The target is the HotDog ACOT-type domain of mouse mitochondrial acyl-coenzyme A thioesterase 10.

Target sequence: SYIEVLLPLGTDPELRDKYVTVQNTVRFGRILEDLDSLGVLVCYMHNHNHSTNMSLLSIVTVLVDKIDMCKHSLSPEQDIKFTGHVSWVGNTTMEVKMKMFQLHDDETYWPVLDATFVMVAQDSE

Starting antibody Fv, numbered sequentially along each chain: VH: QVQLQESGPGLVKPSETLSLTCTVSGFSVTDGSLHWVRQAPGKGLEWLGVIYSKGNTNYNTPFTSRLTISVDTSKNQFSLKLSSVTAADTAVYYCARLLDKALEHWGQGTLVTVSS VL: EIVLTQSPDFQSVTPKEKVTITCRASQSVGSDLHWYQQKPDQSPKLLIKHASTLESGIPSRFSGSGSGTDFTLTINSLEAEDAATYYCQQSDVLPFTFGQGTKLEIK

Modelled complex:
């Protein structure tokens, strides 16, 4: 259960308008929303692929265990890559490890952020 | 002609700092990125880190606390320092130049032995 | 980090035969997969970049294919000078990683 998502900030000006402030900085709140959505998606894909009893439950984030920023600031004009996978599965909980990279001038993705989210399957309805 | 040449002491005592220099010619250290890769005897290749022309660096995770890569533009040289070495750091050390996302040019390599 | 797994680890091959070496990535690297040849006591030499682009000066008997997670290096008619260790390497994300190597020997 591994997912990769690209945000082409370097080539898509409409996308940049959604992620970049008037001070030319990346909106970290939008990044957090993307991490949360990725965490949910990773959990659903894991449950589907393993046919677990959690596969049709509502998945919510209950804990942001850790977010480690590398020393690099976020570039407003460089593509972002997110990766995510399930790192641990409990009875109703799942740990999702996510990474964020940003495209550098040498066209390699440099790590920017590591995140660990804890997700819970709920019998909400 | 593009050339890279590693140099430094071949023997380093445990717990000391390994220090190497990569002297480049045929291109400027301000052009692109330079990488350090090592190979323990009889083993595979291990990427250590990169320095970009603007001085920013990225190090492989096991080395983040021990590795420093730097550049001296006046001498057209790149340097590697690896602190607190052990026998596990015995290896041939290579510097290499990245072009078009591939390590196109490599130095000859220099063997560093960590031994009492 | 992206793990690259090569197969086989070792192969002893009769000259003029076809050799195939595979590299499997633990996650997609697109086409940012490169192949290197290393002869004993020499530095690695770039053979193929971007999965399939043959480097200048490399014999046409070498070719590469693949994208994403599965890649292949092929030597169509093995020459004695091709005895070496071959490595795949990805440059999609840092840290760069190498496969464990495939050693080819001549029978």
């Amino acid at each position: 259960s591994y997912i990769e998502v690209l945000l082409p900030l370097g080539t898509d000006p409409e996308l940049r308008d959604k992620y970049v402030t008037v001070q030319n900085t990346v909106r970290f709140g939008r990044i957090l929303e993307d991490l949360d959505s990725l965490g949910v998606l990773v959990c659903y894909m894991h449950n589907h692929n393993h046919s677990t009893n959690m596969s049709l439950l509502s998945i919510v984030t209950v804990l942001v265990d850790k977010i480690d920023m590398c020393k690099h600031s976020l570039s407003p004009e460089q593509d972002i890559k997110f990766t995510g996978h399930v790192s641990w599965v409990g009875n109703t909980t799942m740990e999702v490890k996510m990474k964020m990279f940003q495209l550098h001038d040498d066209e390699t993705y440099w790590p920017v952020l590591d995140a660990t989210f804890v997700m819970v399957a709920q019998d909400s309805e | 002609q593009v050339q890279l040449q590693e140099s430094g002491p071949g023997l380093v005592k445990p717990s000391e700092t390994l220090s190497l220099t990569c002297t480049v010619s045929g291109f400027s250290v301000t052009d692109g990125s330079l990488h350090w890769v090592r190979q323990a005897p009889g083993k595979g290749l291990e990427w250590l880190g990169v320095i970009y022309s603007k001085g920013n660096t990225n190090y492989n995770t096991p080395f983040t606390s021990r590795l420093t890569i730097s550049v001296d533009t006046s001498k057209n040289q790149f340097s590697l320092k690896l602190s607190s070495v052990t026998a596990a750091d015995t290896a041939v050390y290579y510097c290499a130049r990245l072009l078009d996302k591939a390590l196109e040019h490599w130095g000859q390599g220099t063997l560093v032995t960590v031994s009492s | 980090e992206i793990v690259l797994t090569q197969s086989p680890d070792f192969q002893s091959v009769t000259p003029k035969e076809k050799v195939t070496i595979t590299c499997r990535a633990s996650q997609s690297v697109g086409s940012d997969l490169h192949w290197y040849q290393q002869k004993p006591d020499q530095s690695p030499k770039l053979l193929i970049k971007h999965a399939s682009t043959l480097e200048s000066g490399i014999p046409s008997r070498f070719s590469g294919s693949g994208s994403g997670t599965d890649f292949t290096l092929t030597i169509n008619s093995l020459e004695a000078e091709d005895a070496a260790t071959y490595y795949c390497q990805q440059s999609d994300v840092l840290p760069f990683t190498f496969g464990q190597g495939t050693k080819l020997e001549i029978k």

All structures here are computer models, and every effect on binding is predicted from them rather than measured.

Round 1 makes the mutation VH K101->N in CDR-H3. The starting design has no reliable pose on the target, so the lysine has no assignable contacts. Predicted affinity decreases. The variant cannot be placed reliably either, which leaves the loss unexplained.

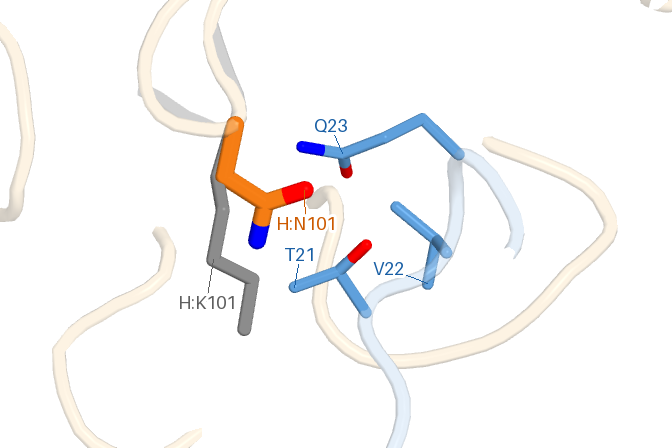
VH K101->N near target T21, V22 and Q23, with the old binder laid onto the new pose, the old side chain gray, the new one orange and target residues blue. The close-ups each come from a single predicted structure, whose polar contacts are dashed; the description keeps to bonds found in a majority of the models.

Round 2 changes the same lysine of the starting design, VH K101->Q. This variant comes out behind in the prediction. Its pose is still uncertain, so no contact accounts for the result.

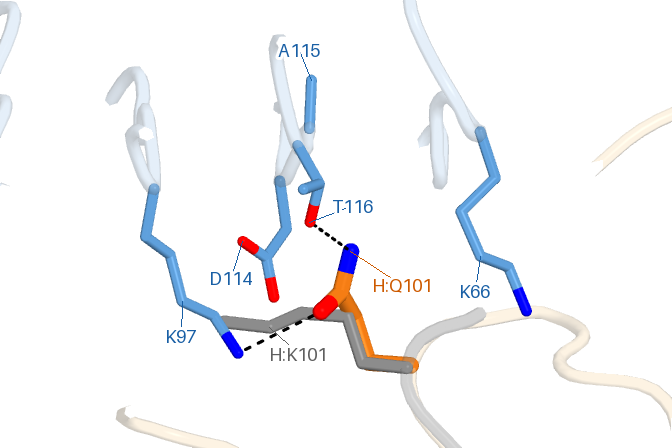
VH K101->Q near target K66, K97 and D114, with the old binder laid onto the new pose.

Round 3 combines VH Y52->F / VH N56->V / VL D92->V, at CDR-H2 and CDR-L3 positions with no established partners. The result is expected to be a weaker binder than the start. The more hydrophobic set yields no dependable pose, and its members cannot be judged separately.

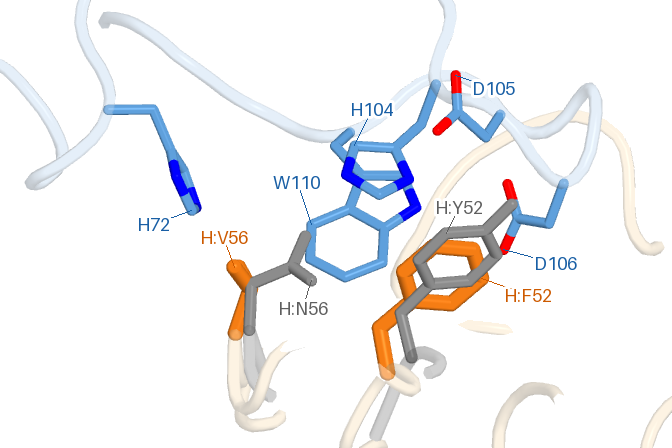
VH Y52->F / VH N56->V with target H72, H104, D105, D106 and W110.

Round 4 tests VL S91->L in CDR-L3, where the serine's contacts are likewise unknown. Predicted affinity decreases relative to the start, and the unresolved placement offers no reason.

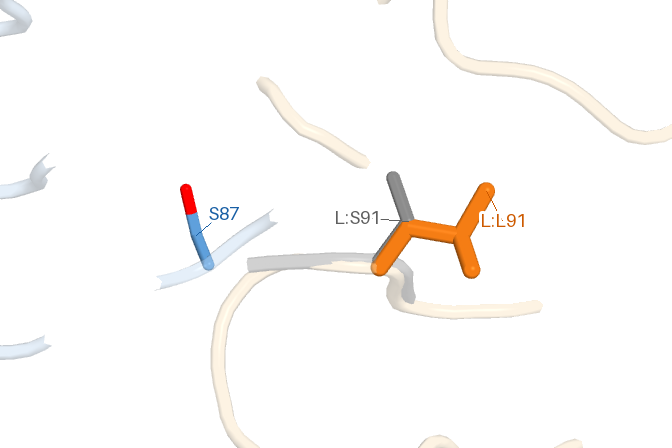
VL S91->L near target S87, with the old binder laid onto the new pose.

Round 5 makes VL D92->L, replacing the neighboring aspartate, which also has no defined partner. Predicted affinity increases, and this becomes the best design so far. A credible pose appears, in which VL L92 rests against target Y109 and forms a backbone-to-backbone hydrogen bond with it. Leucine against the aromatic ring probably helps hold CDR-L3 alongside this target strand.

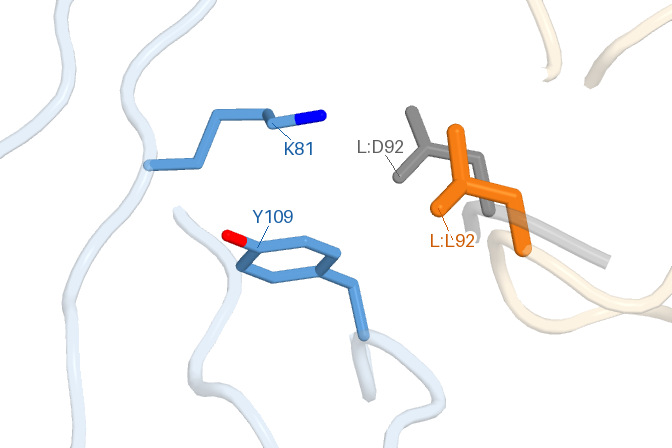
VL D92->L with target K81 and Y109.

Round 6 applies VL L92->S to the leucine that lies against target Y109. The variant comes out behind in the prediction. The pose becomes uncertain again. Since serine offers the same backbone groups, the loss suggests that leucine's nonpolar bulk matters.

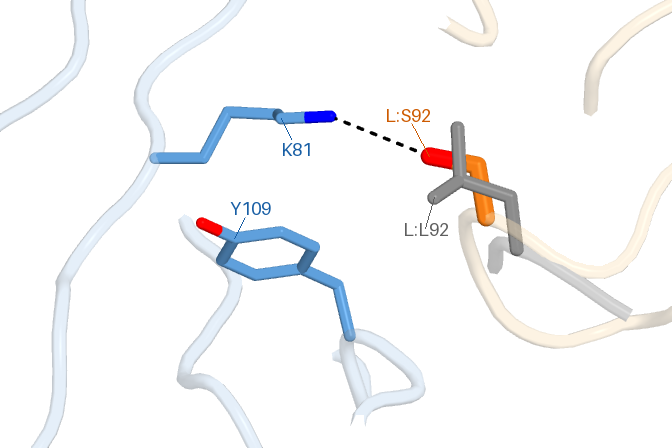
VL L92->S with target K81 and Y109.

Round 7 pairs VH N58->I / VL Q27->I. The CDR-H2 asparagine lies against target W110 and P111, while the CDR-L1 glutamine contacts target Y2 and hydrogen-bonds to it. Predicted affinity decreases sharply from that of the round 5 design. No trustworthy pose remains, and either mutation could be responsible.

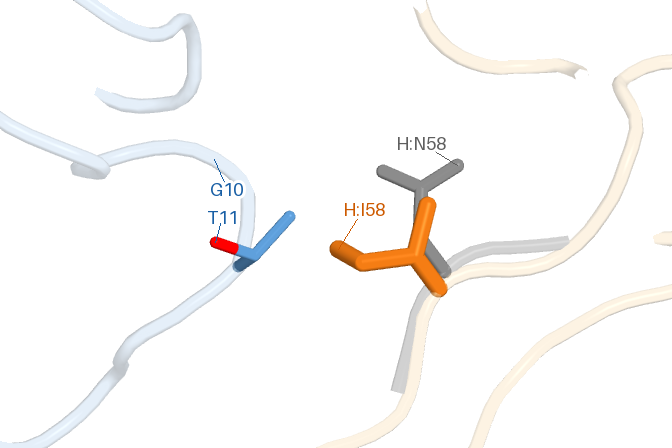
VH N58->I near target G10 and T11, with the old binder laid onto the new pose.

Round 8 introduces VH Y52->N / VL V93->I. The CDR-H2 tyrosine touches target H104, and the CDR-L3 valine touches target F101. This variant is expected to be a much stronger binder and becomes the best design so far, with VL L92 retained. VH N52 now sits against target W110, and VL I93 reaches both target F101 and Y109, although VH N56 loses a hydrogen bond to target H104. Fuller coverage of the aromatic residues may explain the gain, but neither mutation is tested alone.

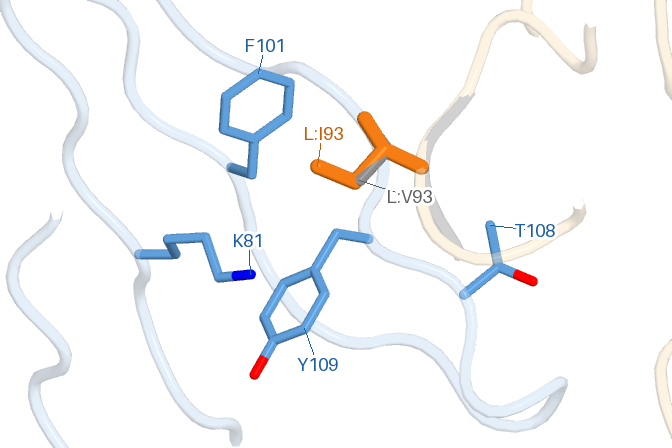
VL V93->I with target K81, F101, T108 and Y109.

Round 9 makes VL D32->N / VL L92->D. The CDR-L1 aspartate has no persistent target contact, whereas the leucine packs against target Y109 and bonds to its backbone. Predicted affinity decreases slightly. VL N32 remains unengaged. VL D92 keeps the backbone bond and gains a salt bridge to target K81, but gives up the packing and lies near the negative charge of target E4. Hydrogen bonds from VL Q27 to target Y2 and from VL S91 to target T108 also disappear. The salt bridge may offset part of these costs.

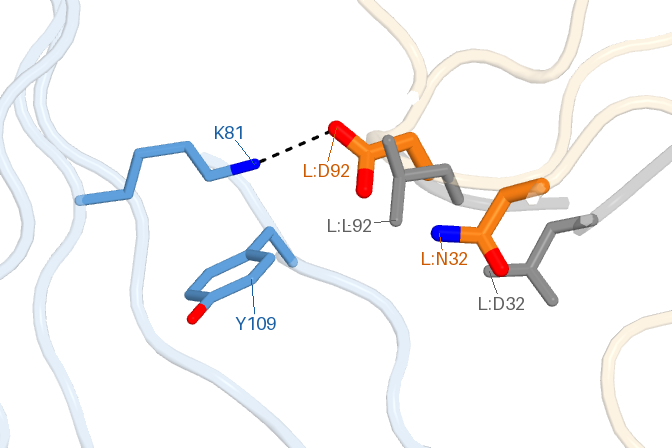
VL D32->N / VL L92->D with target K81 and Y109.

Round 10 tests VH N58->L, at the residue that meets target W110 and P111. It comes out behind the round 8 design in the prediction. Leucine touches the same pair, but target T108 loses its backbone hydrogen bond from VL S91 and its contact with VL L94. The cost may therefore arise from a small shift in how CDR-L3 is seated.

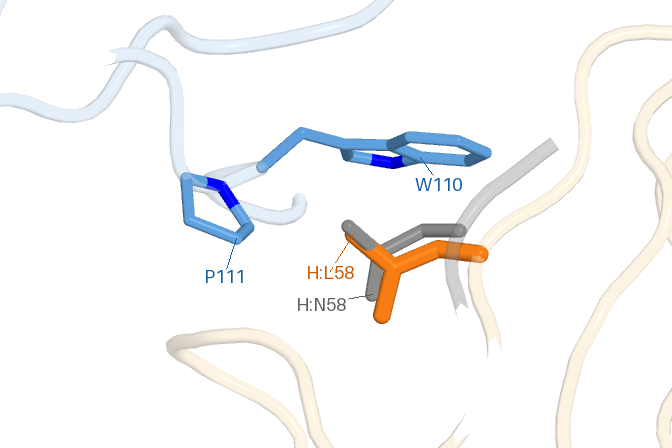
VH N58->L with target W110 and P111.

Round 11 combines VL Q27->L / VL I93->H / VL L94->N. The glutamine hydrogen-bonds to target Y2, and the isoleucine covers target F101 and Y109. The leucine, also in CDR-L3, touches target T108 and W110 and pairs with the backbone of target Y109. Predicted affinity is essentially unchanged, and the mutations are not kept. VL L27 leans on target Y2, and VL H93 keeps both aromatic contacts while adding a hydrogen bond to target K81. VL N94 holds its predecessor's contacts except with target T108, which also loses its bond to VL S91. Gains and losses plausibly cancel.

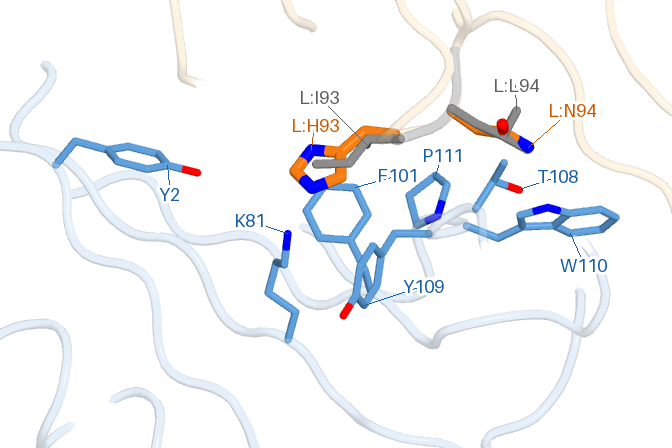
VL I93->H / VL L94->N with target residues including K81, F101, T108, Y109 and W110.

Round 12 applies VH N56->L / VH T57->W / VL F96->L. In CDR-H2, the asparagine rests on target W110 and the threonine only grazes it, while the CDR-L3 phenylalanine contacts target T108. The variant comes out about level in the prediction and is not carried forward. VH L56 touches target H72 and W110, VH W57 merely brushes them, and VL L96 has no lasting contact. Extra packing by VH may balance what VL gives up.

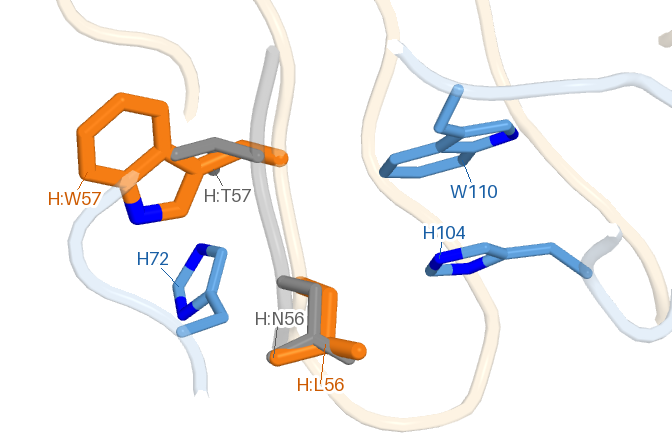
VH N56->L / VH T57->W with target H72, H104 and W110.

Round 13 pairs VH N52->V / VH K101->R. The asparagine contacts target W110, and the lysine lies along target E107 and hydrogen-bonds to its backbone. The result is expected to be a much weaker binder. Valine still meets target W110, while arginine trades the backbone bond for a salt bridge with target E107. VL S91 and VL L94 both lose hold of target T108. The bulkier guanidinium group may fit poorly where the lysine amine sat, though the valine could also contribute.

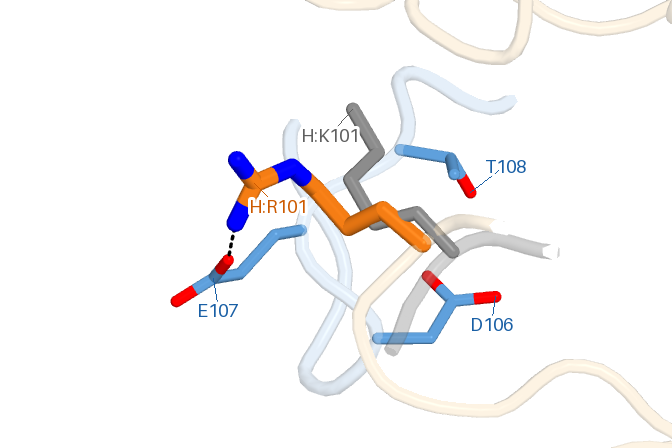
VH K101->R with target D106, E107 and T108.

Round 14 makes VH K54->E / VH K101->R / VL I93->G. VH K54, in CDR-H2, forms a salt bridge with target D105, VH K101 engages target E107, and VL I93 covers target F101 and Y109. Predicted affinity decreases steeply. The antibody can no longer be placed with confidence. Repulsion from target D105, lost aromatic packing and a poorly fitting arginine are all plausible causes, but they cannot be separated.

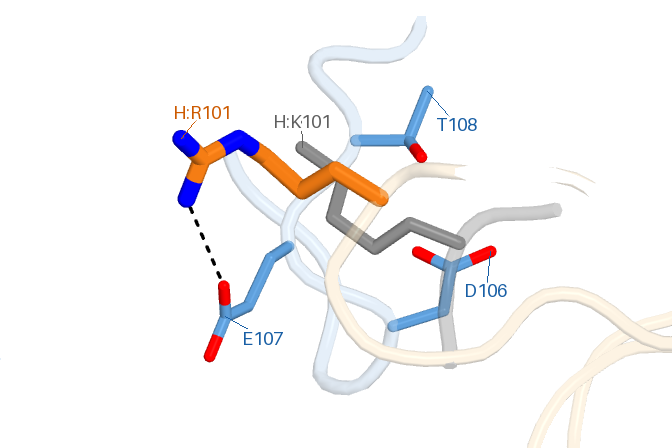
VH K101->R beside target D106, E107 and T108.

Round 15 introduces VL L92->S / VL I93->S / VL L94->S, across the CDR-L3 stretch that covers target F101, T108, Y109 and W110. It comes out far behind in the prediction. The backbone bonds to target Y109 survive, and VL S93 still touches both of its aromatic partners. However, VL S92 no longer packs against target Y109, target T108 loses VL S91 and VL S94 as partners, and VH N52 moves from target W110 to H104. Backbone pairing apparently needs support from larger side chains.

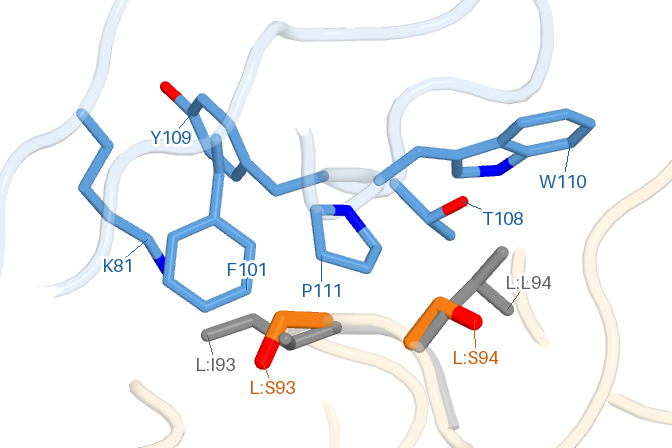
VL I93->S / VL L94->S with target residues including F101, T108, Y109 and W110.

Round 16 tests VH K101->Q in the round 8 design, where the lysine touches target E107 and bonds to its backbone. Predicted affinity decreases. Glutamine preserves both interactions, and VH T57 and VH N58 even gain contacts with target K71. The likely cost is the missing positive charge beside the acidic target residues D105, D106 and E107.

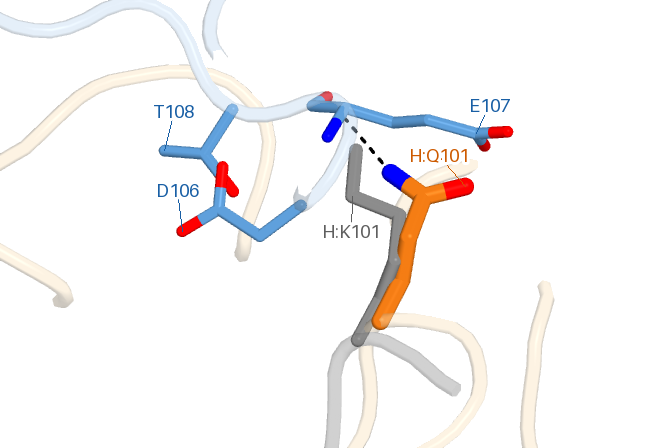
VH K101->Q with target D106, E107 and T108.

Round 17 makes VH N58->F, at the asparagine resting on target W110 and P111. The variant is expected to bind about as well as the best design so far, which stays in place. Phenylalanine touches the same two residues, so the ring seems to add little. These contacts do not explain why it is tolerated better than leucine.

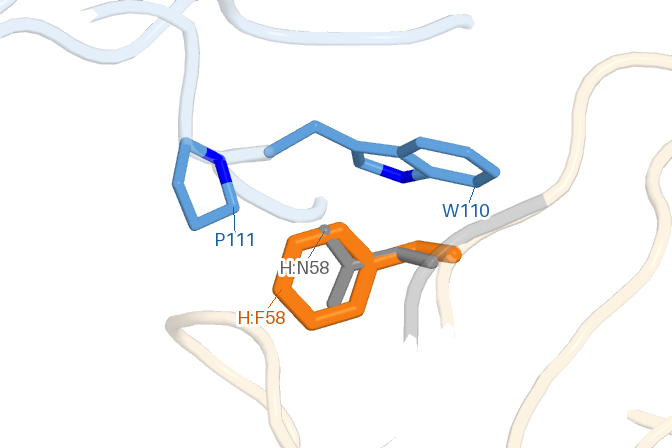
VH N58->F with target W110 and P111.

Round 18 combines VH K54->R / VH N56->V / VL Q27->V. The lysine forms a salt bridge with target D105, the asparagine lies on target W110, and the glutamine hydrogen-bonds to target Y2. The variant comes out slightly ahead in the prediction and becomes the best design so far. VH R54 keeps the salt bridge, VH V56 only skims target W110, and VL V27 replaces the hydrogen bond with packing against target Y2. The small gain may come from the altered charge pair or the nonpolar contact, but no single mutation can be credited.

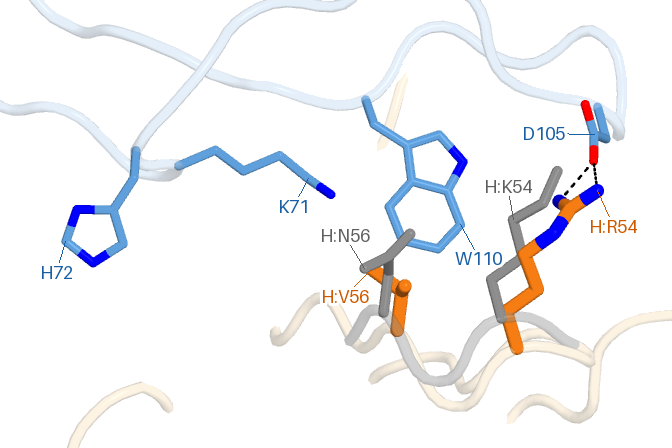
VH K54->R / VH N56->V with target K71, H72, D105 and W110.

Round 19 applies VH K101->R / VL L92->D to that design. The lysine and leucine lie against target E107 and Y109, respectively, each bonding to its partner's backbone. Predicted affinity decreases greatly. VH R101 forms a salt bridge with target E107 but loses the backbone bond. VL D92 forms one with target K81, but sits near target E4 and stops packing against target Y109. VH T57 gains a backbone hydrogen bond to target K71, while VH N52 leaves target W110 and VL S91 and VL L94 leave target T108. The new charge pairs seem unable to make up for a poorer overall fit.

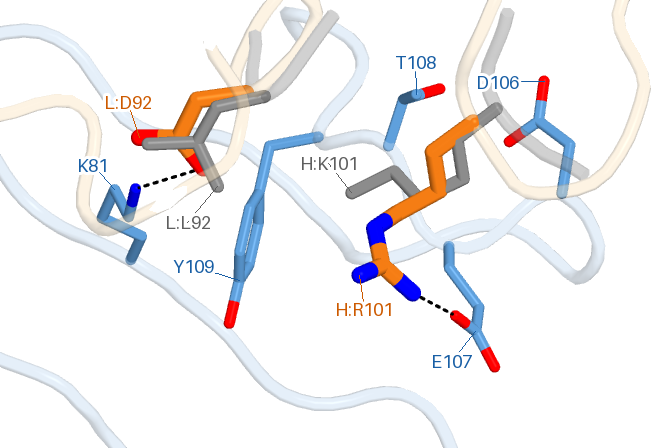
VH K101->R / VL L92->D with target K81, D106, E107, T108 and Y109.

The best design overall is that of round 18, which carries VH Y52->N / VH K54->R / VH N56->V / VL Q27->V / VL D92->L / VL V93->I. It is expected to be a much stronger binder than the start, and its interface is modelled with moderate confidence.

Final design: VH: QVQLQESGPGLVKPSETLSLTCTVSGFSVTDGSLHWVRQAPGKGLEWLGVINSRGVTNYNTPFTSRLTISVDTSKNQFSLKLSSVTAADTAVYYCARLLDKALEHWGQGTLVTVSS VL: EIVLTQSPDFQSVTPKEKVTITCRASVSVGSDLHWYQQKPDQSPKLLIKHASTLESGIPSRFSGSGSGTDFTLTINSLEAEDAATYYCQQSLILPFTFGQGTKLEIK

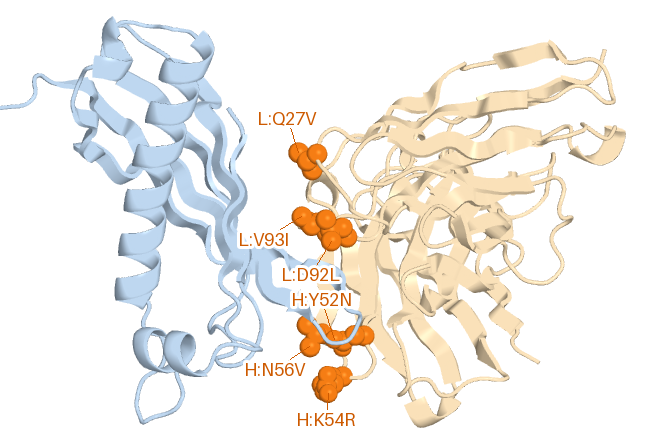
The whole final complex, with the target pale blue, the binder pale orange and the side chains that differ from the start as orange spheres.

The predictions favor a binder built around the target strand from E107 to P111. VL positions 92 and 94 pair with the backbone of target Y109, and sizeable nonpolar side chains at VL 92 to 94 (leucine, isoleucine, leucine) cover target F101, T108, Y109 and W110, although histidine at VL 93 and asparagine at VL 94 are tolerated in one combination. VL S91 and VL F96 also hold target T108, and VL V27 meets target Y2. VH V50, N52 and N58 surround target W110, with asparagine or phenylalanine acceptable at VH 58.

Beside the acidic target residues, the predictions favor positive charge: arginine or lysine at VH 54 for target D105, and specifically lysine at VH 101 for the backbone of target E107, with VH L98 resting on target D106 between them. They disfavor neutral amides at VH 101, leucine at VH 58, and serine at VL 92 or across VL 92 to 94. Every combination that introduces arginine at VH 101 or aspartate at VL 92 also falls behind, which argues against trading backbone hydrogen bonds or aromatic packing for extra salt bridges.